Designing a nanobody against a Flavobacteriales glycosyltransferase

Let's begin with a proline. It sits in a loop of our target, a glycosyltransferase from Flavobacteriales, and side chains from three separate parts of our starting nanobody meet on it. Every structure and binding effect I describe is a computed prediction, not a measurement.

Here is the target: MTNNKKLLLIFTRNPELGKCKTRLAATIGDKPALAIYTFLLRHTQNITAPLKAAKAVYYSEGIWENDLWDPAIYKKRLQEGEDLGQRMSNAFKEGFAQGYKKIIIIGSDMYDLSTDNLAHAFETLDKDDFVVGPAIDGGYYLLGMTRYAPSLFENKEWGTSSVLKDTLEDIKGERIALLPPKNDIDYYEDLKGIDAFDPFLKK

And here is the starting binder: QVQLQESGGGLVQAGGSLRLSCAASGNISSINMMGWYRQAPGKEREFVAAITGDDITLYADSVKGRFTISRDNAKNTVYLQMNSLKPEDTAVYYCASNGRRYWGQGTQVTVSS

The predicted pose of the binder on its target:
Amino acid sequence: MTNNKKLLLIFTRNPELGKCKTRLAATIGDKPALAIYTFLLRHTQNITAPLKAAKAVYYSEGIWENDLWDPAIYKKRLQEGEDLGQRMSNAFKEGFAQGYKKIIIIGSDMYDLSTDNLAHAFETLDKDDFVVGPAIDGGYYLLGMTRYAPSLFENKEWGTSSVLKDTLEDIKGERIALLPPKNDIDYYEDLKGIDAFDPFLKK
Amino acid sequence: QVQLQESGGGLVQAGGSLRLSCAASGNISSINMMGWYRQAPGKEREFVAAITGDDITLYADSVKGRFTISRDNAKNTVYLQMNSLKPEDTAVYYCASNGRRYWGQGTQVTVSS
Repeated sequence: MTNNKKLLLIFTRNPELGKCKTRLAATIGDKPALAIYTFLLRHTQNITAPLKAAKAVYYSEGIWENDLWDPAIYKKRLQEGEDLGQRMSNAFKEGFAQGYKKIIIIGSDMYDLSTDNLAHAFETLDKDDFVVGPAIDGGYYLLGMTRYAPSLFENKEWGTSSVLKDTLEDIKGERIALLPPKNDIDYYEDLKGIDAFDPFLKK
Repeated sequence: QVQLQESGGGLVQAGGSLRLSCAASGNISSINMMGWYRQAPGKEREFVAAITGDDITLYADSVKGRFTISRDNAKNTVYLQMNSLKPEDTAVYYCASNGRRYWGQGTQVTVSS
């Protein structure tokens, strides 16, 4: 019932050897990097499956029919656009065109994200028009809105530390919720102090 | 390696103020964000405030309007000004850099009614 108004967009890369977590792989090798990415995908599935919202997984290269994303829970879509901004913009535009009122996008590579964090993010959109989860690297791990705002996806240097600053400037003066900052898993240093990753680092 | 040293904790009456400091040393060029977390007895460590290299400030809802985070780049130091303190602010306050990667040893803040 209530989840027909809420949509979670999950952007993911197909988990293929040598094509995932390449910065991490440069330190620990392709096989452990793929294993860690696959673990993060399962974590993302575990925390999103019970969330009371409609859910769509957007694949970067191709839709995989028989993977962890149960089609009874997740709609499977292909990312469309020339760059990350266009791909995200098109996903939000499609969701709003389908009648959703609160739309949030996340990636699939974040260990310290929880179901409660996502539920809270949707709750902030009851009174704010935008919600942003700042990533430590100068981007965001979460972006949500109550109306389509294409300017957020234009004139950005994706993958750089300017993304968070430029995003907040675009919505300056709007009603904005800023969530606590979180680390994504991108470099070897991001694994330190997290016991869950120890099995992948054995030699 | 980044080392963080907190100071400024103590005992204060409800309604009072404290200012915490966190000095960073070591590989300072790797720091993108510095901030504060706190942990009350028997509870999980929770986010309090953070500041980025572009002076974007972030606050937990429970401290907005009462706490202010700032930094002094010349000293590689971050400050947490805590005003209108309440007994529920009682906790060990930890400085952190780059989210939860590097932690200080913690400083006790106790707010008595």

I number each chain sequentially, with no antibody scheme, which makes our proline Pro181. Around it the binder places Met33 from CDR1, Phe47 from the framework and Leu58 from CDR2. On one side, the binder's Ile56 lies against a target helix. On the other, CDR3 meets a more polar surface that includes the target's Asp112, Asn183 and Asp190. Each step makes replacements in the best design so far, which I call the baseline.

We start in CDR3 with p.Arg101Ser. Its predicted effect on binding, judged against the baseline, is a large reduction. The binder's arginine rests against the target's Asp190 and forms a salt bridge with it, whereas the serine version cannot be placed reliably on the target. A small polar side chain may offer too little here, though we cannot tell whether charge or bulk is what it lacks. We keep the starting design.

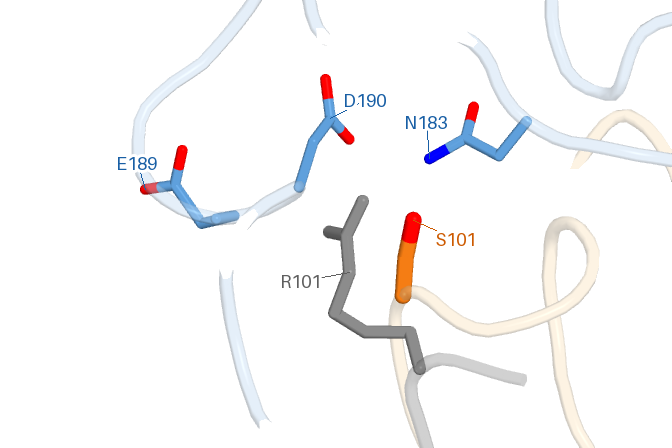
The p.Arg101Ser site, with the old side chain in gray, the new one in orange, and the target's Asn183, Glu189 and Asp190 in blue. Throughout, dashed lines are the polar contacts of just the one model drawn; some don't hold up in repeat predictions, and the text doesn't count them.

In the same loop comes p.Asn98Trp, which I'd call a heavy loser for predicted binding. The binder's Asn98 uses its backbone to hydrogen-bond to the target's Asn183. Tryptophan has the same backbone atoms, yet no trustworthy complex emerges, so I suspect its large ring keeps the loop from settling against the target.

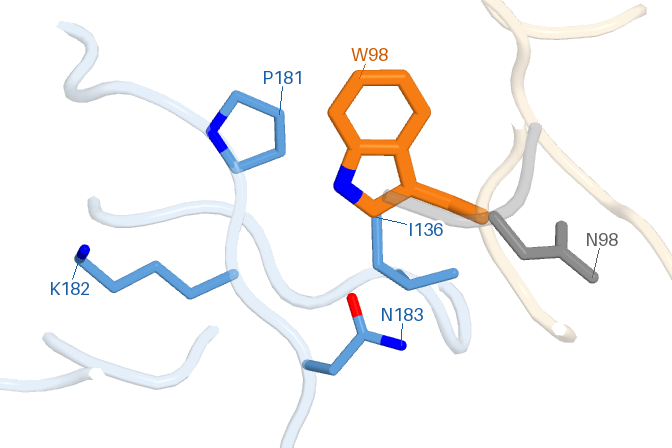
The p.Asn98Trp variant laid onto the earlier pose, beside the target's Ile136, Pro181, Lys182 and Asn183.

Now to CDR2. Once p.Leu58Gly is in the sequence, affinity is expected to be much lower. The leucine covers a hydrophobic patch made of the target's Pro134, Leu178 and Pro181, and with glycine the binder's position becomes uncertain. Removing the side chain probably leaves that patch bare, and it may loosen the backbone too.

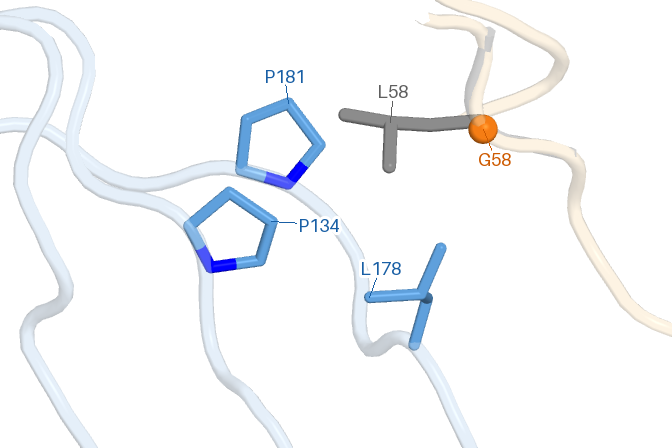
The p.Leu58Gly variant superimposed on the earlier pose, with the target's Pro134, Leu178 and Pro181.

At the same position, p.Leu58Val is evaluated for its effect on binding, and the computed call is favorable. Valine gives up the target's Pro134 but stays against Leu178 and Pro181. The contacts alone don't explain the gain, although a shorter, branched hydrophobic side chain may fit more comfortably. Val58 joins the baseline.

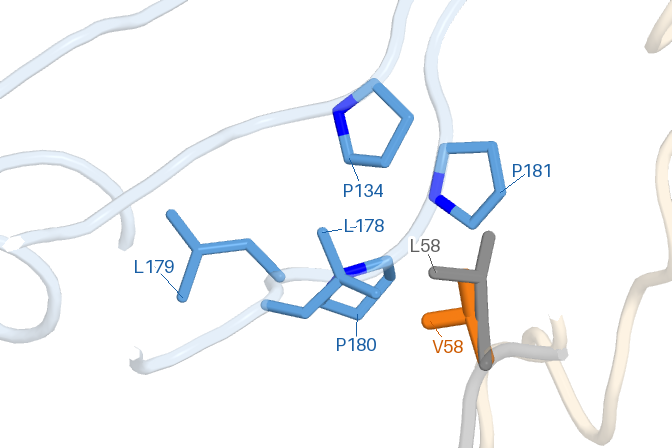
The p.Leu58Val replacement beside the target's Pro134 and the stretch from Leu178 to Pro181.

The next step spans CDR1 and CDR3. Adding p.Asn32Lys + p.Gly99Thr should make binding tighter, according to the prediction. The binder's Asn32 only grazes the target's Ile136 and Asp137, and lysine likewise just brushes Ile136. Gly99 hardly reaches the target's Ile136 and Asn183, while threonine settles onto Pro181 and Lys182. The binder's Ala50 also comes into contact with Pro181. The new packing is a plausible explanation, but the replacements arrive together, so neither gets sole credit. We carry both forward.

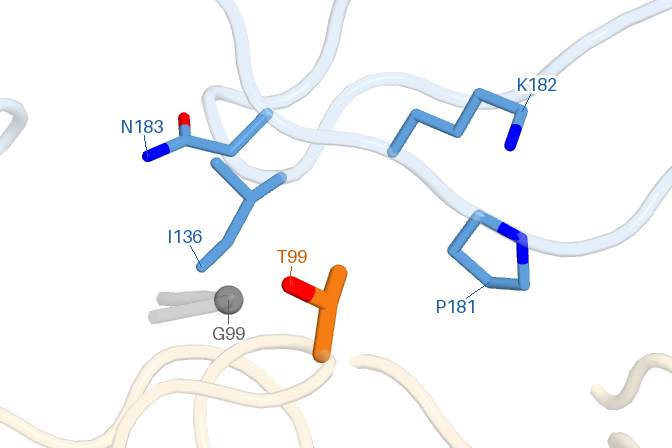
The p.Gly99Thr replacement among the target's Ile136, Pro181, Lys182 and Asn183.

If the binder now takes on p.Ile56Thr + p.Thr99Ala, its modelled engagement with the target is impaired. Ile56 spans Leu164, Lys165 and Leu168 on the target helix, and the smaller, more polar threonine reaches only Leu168. In CDR3, alanine keeps the target's Lys182 but lets go of Pro181. Either loss of packing could contribute, and the baseline stands.

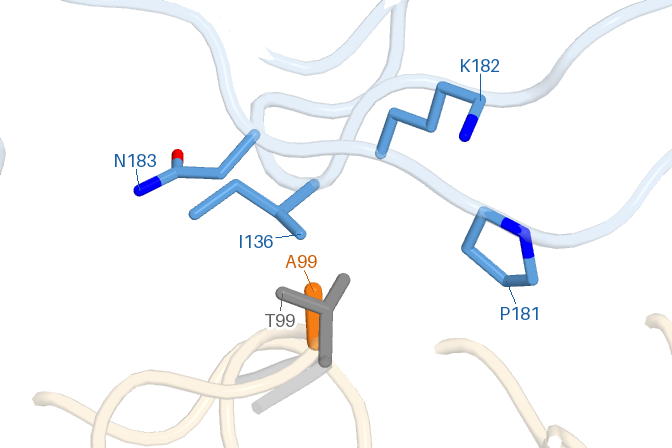
The p.Thr99Ala replacement, with the target's Ile136 and Pro181 through Asn183.

Next, within CDR2, we try p.Asp54Glu + p.Ile56Tyr. The computed effect on binding, relative to the baseline, is a steep reduction. Beforehand, the binder's Asp54 only skims the target's Ser161 and Lys165, while Ile56 sits on the helix. Afterward there is no dependable arrangement to inspect. The tyrosine ring may be too bulky, but this pair cannot separate its effect from that of the longer acid.

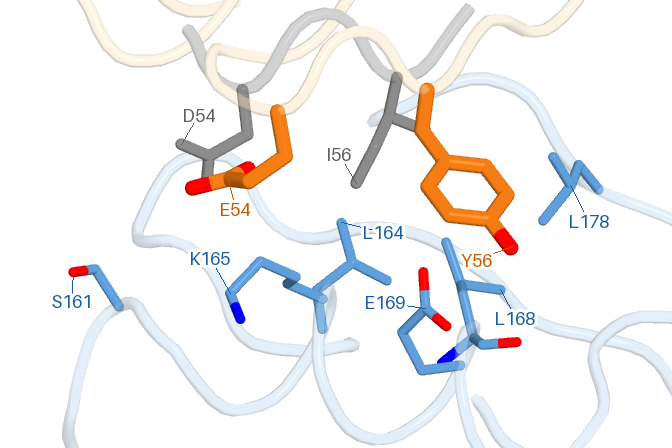
The p.Asp54Glu + p.Ile56Tyr pair near the target's Ser161, Leu164, Lys165 and Leu168.

Back in CDR1, I'd call p.Lys32Trp a loser for predicted binding, and by a wide margin. Where lysine hardly meets the target's Ile136, tryptophan lies across Ile136, Asp137 and Gly138 and hydrogen-bonds to the Ile136 backbone. Meanwhile the binder's Met33 loses its own contact with Ile136. Perhaps the ring displaces its neighbor, although that is a thin explanation for so large a drop. Extra contacts at one residue need not improve the whole interface.

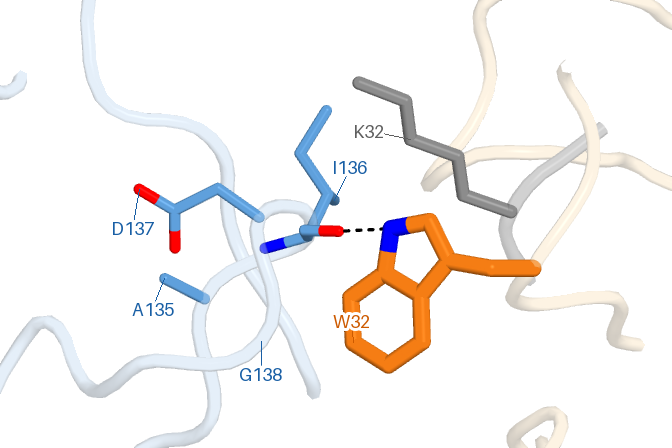
The p.Lys32Trp replacement alongside the target's Ala135, Ile136, Asp137 and Gly138.

With p.Val58Thr in CDR2, expected affinity is lower. This is a clean comparison, because threonine has nearly the shape of valine, with a hydroxyl in place of a methyl. It holds on to the target's Leu178 and loses Pro181. I infer that this patch prefers a fully nonpolar partner, and valine stays.

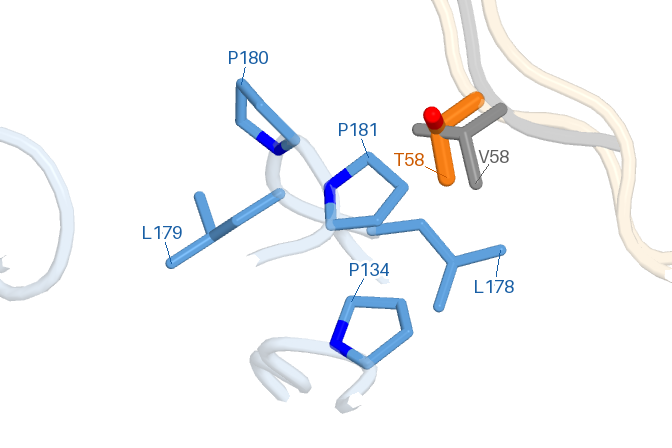
The p.Val58Thr replacement facing the target's Pro134, Leu178 and Pro181.

We then evaluate p.Met33Leu + p.Thr99Ala, in CDR1 and CDR3, and the call on predicted binding is neutral. Leucine retains methionine's contact with the target's Pro181 but not with Ile136, and alanine again keeps only Lys182. The design tolerates these losses together, which hints that position 56 was the costlier part of the earlier pair containing alanine. With no gain, the baseline is unchanged.

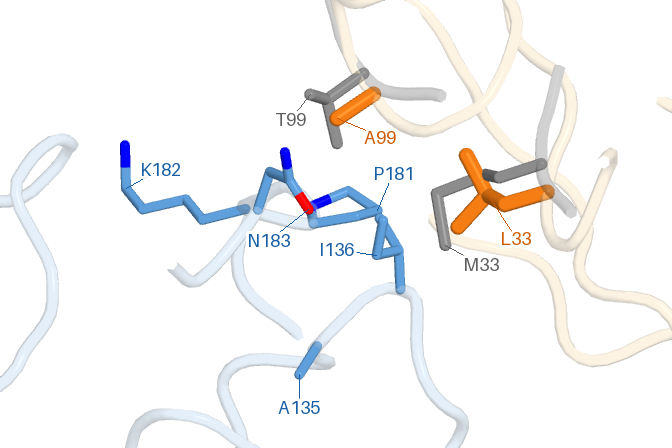
The p.Met33Leu + p.Thr99Ala pair, with the target's Ile136, Pro181 and Lys182.

Adding p.Met33Phe + p.Asn98Ile, in those same two loops, is predicted to make binding far weaker. Phenylalanine touches the target's Ile136 and Pro181, as methionine does, and isoleucine touches Ile136, as Asn98 does in this baseline. The difference appears at the binder's Thr99, which comes away from both Pro181 and Lys182. One or both new side chains may be pushing CDR3 out of position.

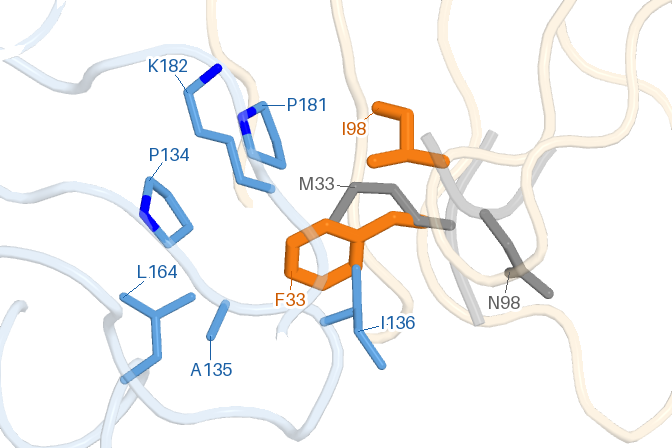
The p.Met33Phe + p.Asn98Ile pair around the target's Pro134, Ile136, Pro181 and Lys182.

If the binder takes on p.Ile56Tyr alone, its predicted engagement is severely impaired. In place of isoleucine's fit against the target's Leu164, Lys165 and Leu168, we again get no convincing placement. So tyrosine is enough to do this without the glutamate at position 54. The helix seems to suit a medium-sized aliphatic side chain better than a large aromatic one.

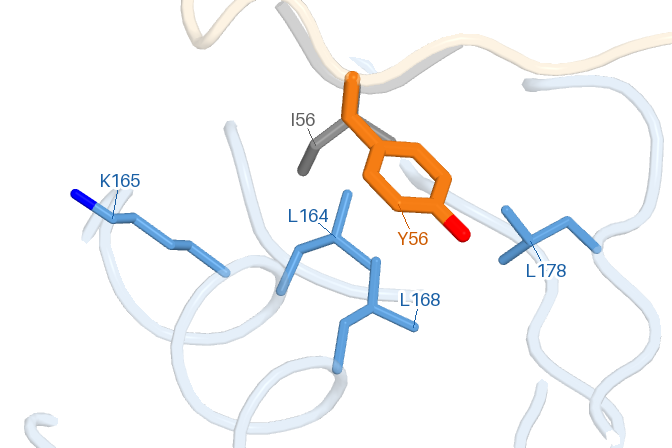
The p.Ile56Tyr variant laid onto the earlier pose, beside the target's Leu164, Lys165, Leu168 and Leu178.

At the start of CDR2 we try p.Ala50Leu, and its modelled effect on binding is a large reduction from the baseline. The alanine methyl lies directly against the target's Pro181, and with leucine the complex cannot be modelled with confidence. My reading is that the space beside the proline has little room for anything larger.

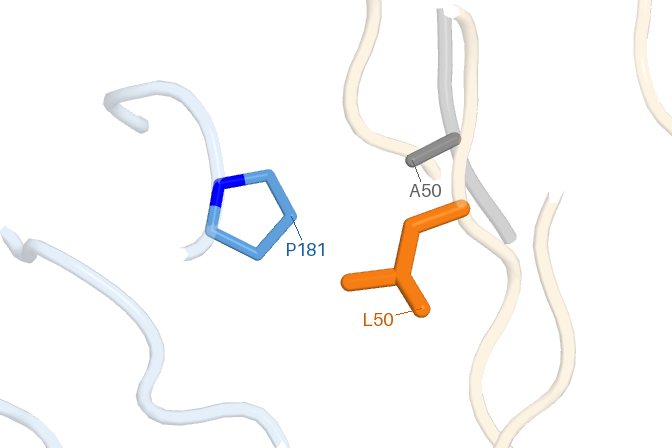
The p.Ala50Leu replacement next to the target's Pro181.

Returning to CDR3, I'd call p.Arg100Phe a loser for computed binding. Arginine forms a salt bridge with the target's Asp112, which phenylalanine scarcely reaches, and the binder's Thr99 also slips off Lys182. An uncharged ring is presumably a poor partner for that carboxylate, so we keep the arginine.

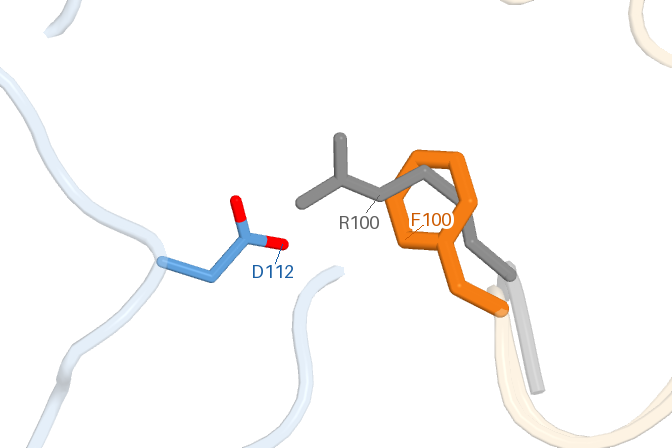
The p.Arg100Phe replacement with the target's Asp112.

One residue along, once p.Arg101Leu is in the sequence, predicted affinity is much higher. In this baseline, Arg101 hydrogen-bonds to the backbone of the target's Glu189. Leucine instead uses its own backbone to bond to the target's Lys192. Nearby, the binder's Asn98 recovers its backbone hydrogen bond to Asn183, and Thr99 both leans on Asn183 and hydrogen-bonds to it. Since these gains involve the backbone and the neighbors, I infer that leucine lets the whole loop sit better. Recall that serine fared badly here, though in an earlier background, so simply removing the charge is unlikely to be the explanation. Leu101 enters the baseline.

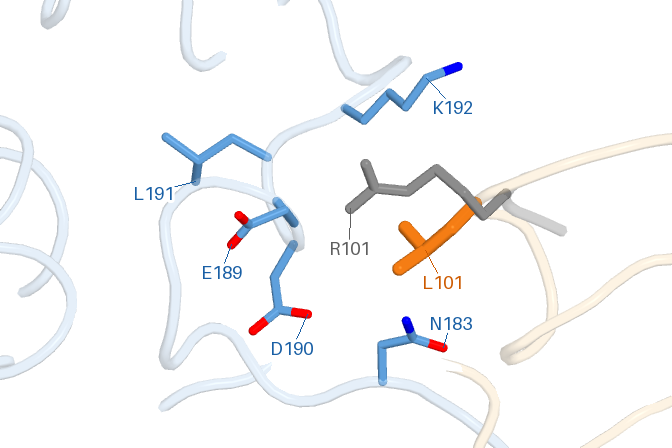
The p.Arg101Leu replacement near the target's Asn183 and Glu189 through Lys192.

In that loop we now evaluate p.Thr99Gln, and the predicted call is strongly unfavorable. Threonine lies along the target's Pro181, Lys182 and Asn183, with a hydrogen bond to Asn183, while glutamine trades all of that for Ile136. The binder's Arg100 also loses its packing against Asp112 and Asn183 and its hydrogen bond to the Asp190 backbone. The longer side chain appears to unsettle its neighbor, and threonine stays.

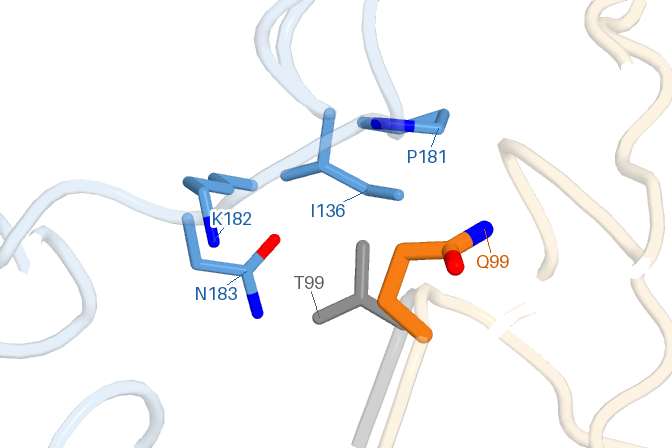
The p.Thr99Gln replacement amid the target's Ile136, Pro181, Lys182 and Asn183.

The best design overall therefore carries p.Asn32Lys + p.Leu58Val + p.Gly99Thr + p.Arg101Leu. It is predicted to bind far better than the starting nanobody, and its interface is modelled with confidence.

Here is its sequence: QVQLQESGGGLVQAGGSLRLSCAASGNISSIKMMGWYRQAPGKEREFVAAITGDDITVYADSVKGRFTISRDNAKNTVYLQMNSLKPEDTAVYYCASNTRLYWGQGTQVTVSS

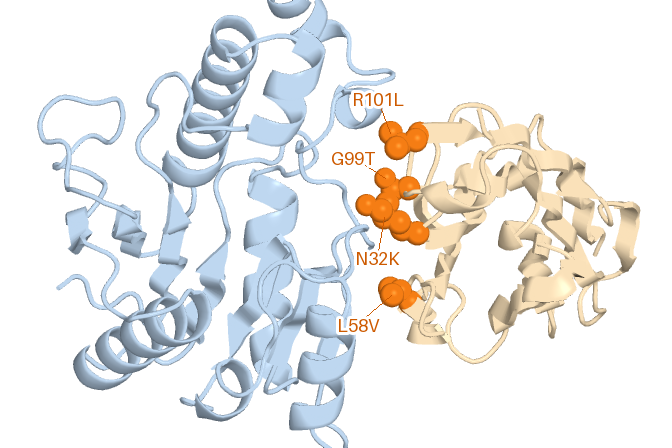
The whole final complex, with the target in pale blue, the binder in pale orange, and the side chains that differ from the start as orange spheres.

So what does this target want from a binder? The predictions favor a close, nonpolar fit around its Pro181, supplied by the binder's Met33, Phe47, a small Ala50 and a compact Val58. They favor isoleucine at binder position 56, against the helix bearing Leu164 and Leu168. In CDR3, they favor Asn98 and Thr99 hydrogen-bonding to the target's Asn183, and a positive Arg100 that pairs with Asp112 and bonds to the backbone of Asp190 and Lys192. Leucine is preferred at binder position 101, where its backbone and the neighboring Tyr102 engage the target's Lys192.

The same predictions argue against tryptophan at binder positions 32 and 98, leucine at 50, tyrosine at 56 and glutamine at 99, each larger than the residue it replaces. They also disfavor glycine or threonine at 58, phenylalanine at 100 and serine at 101. Throughout, they favor modestly sized side chains around the proline and a CDR3 that keeps its hydrogen bonds to the target.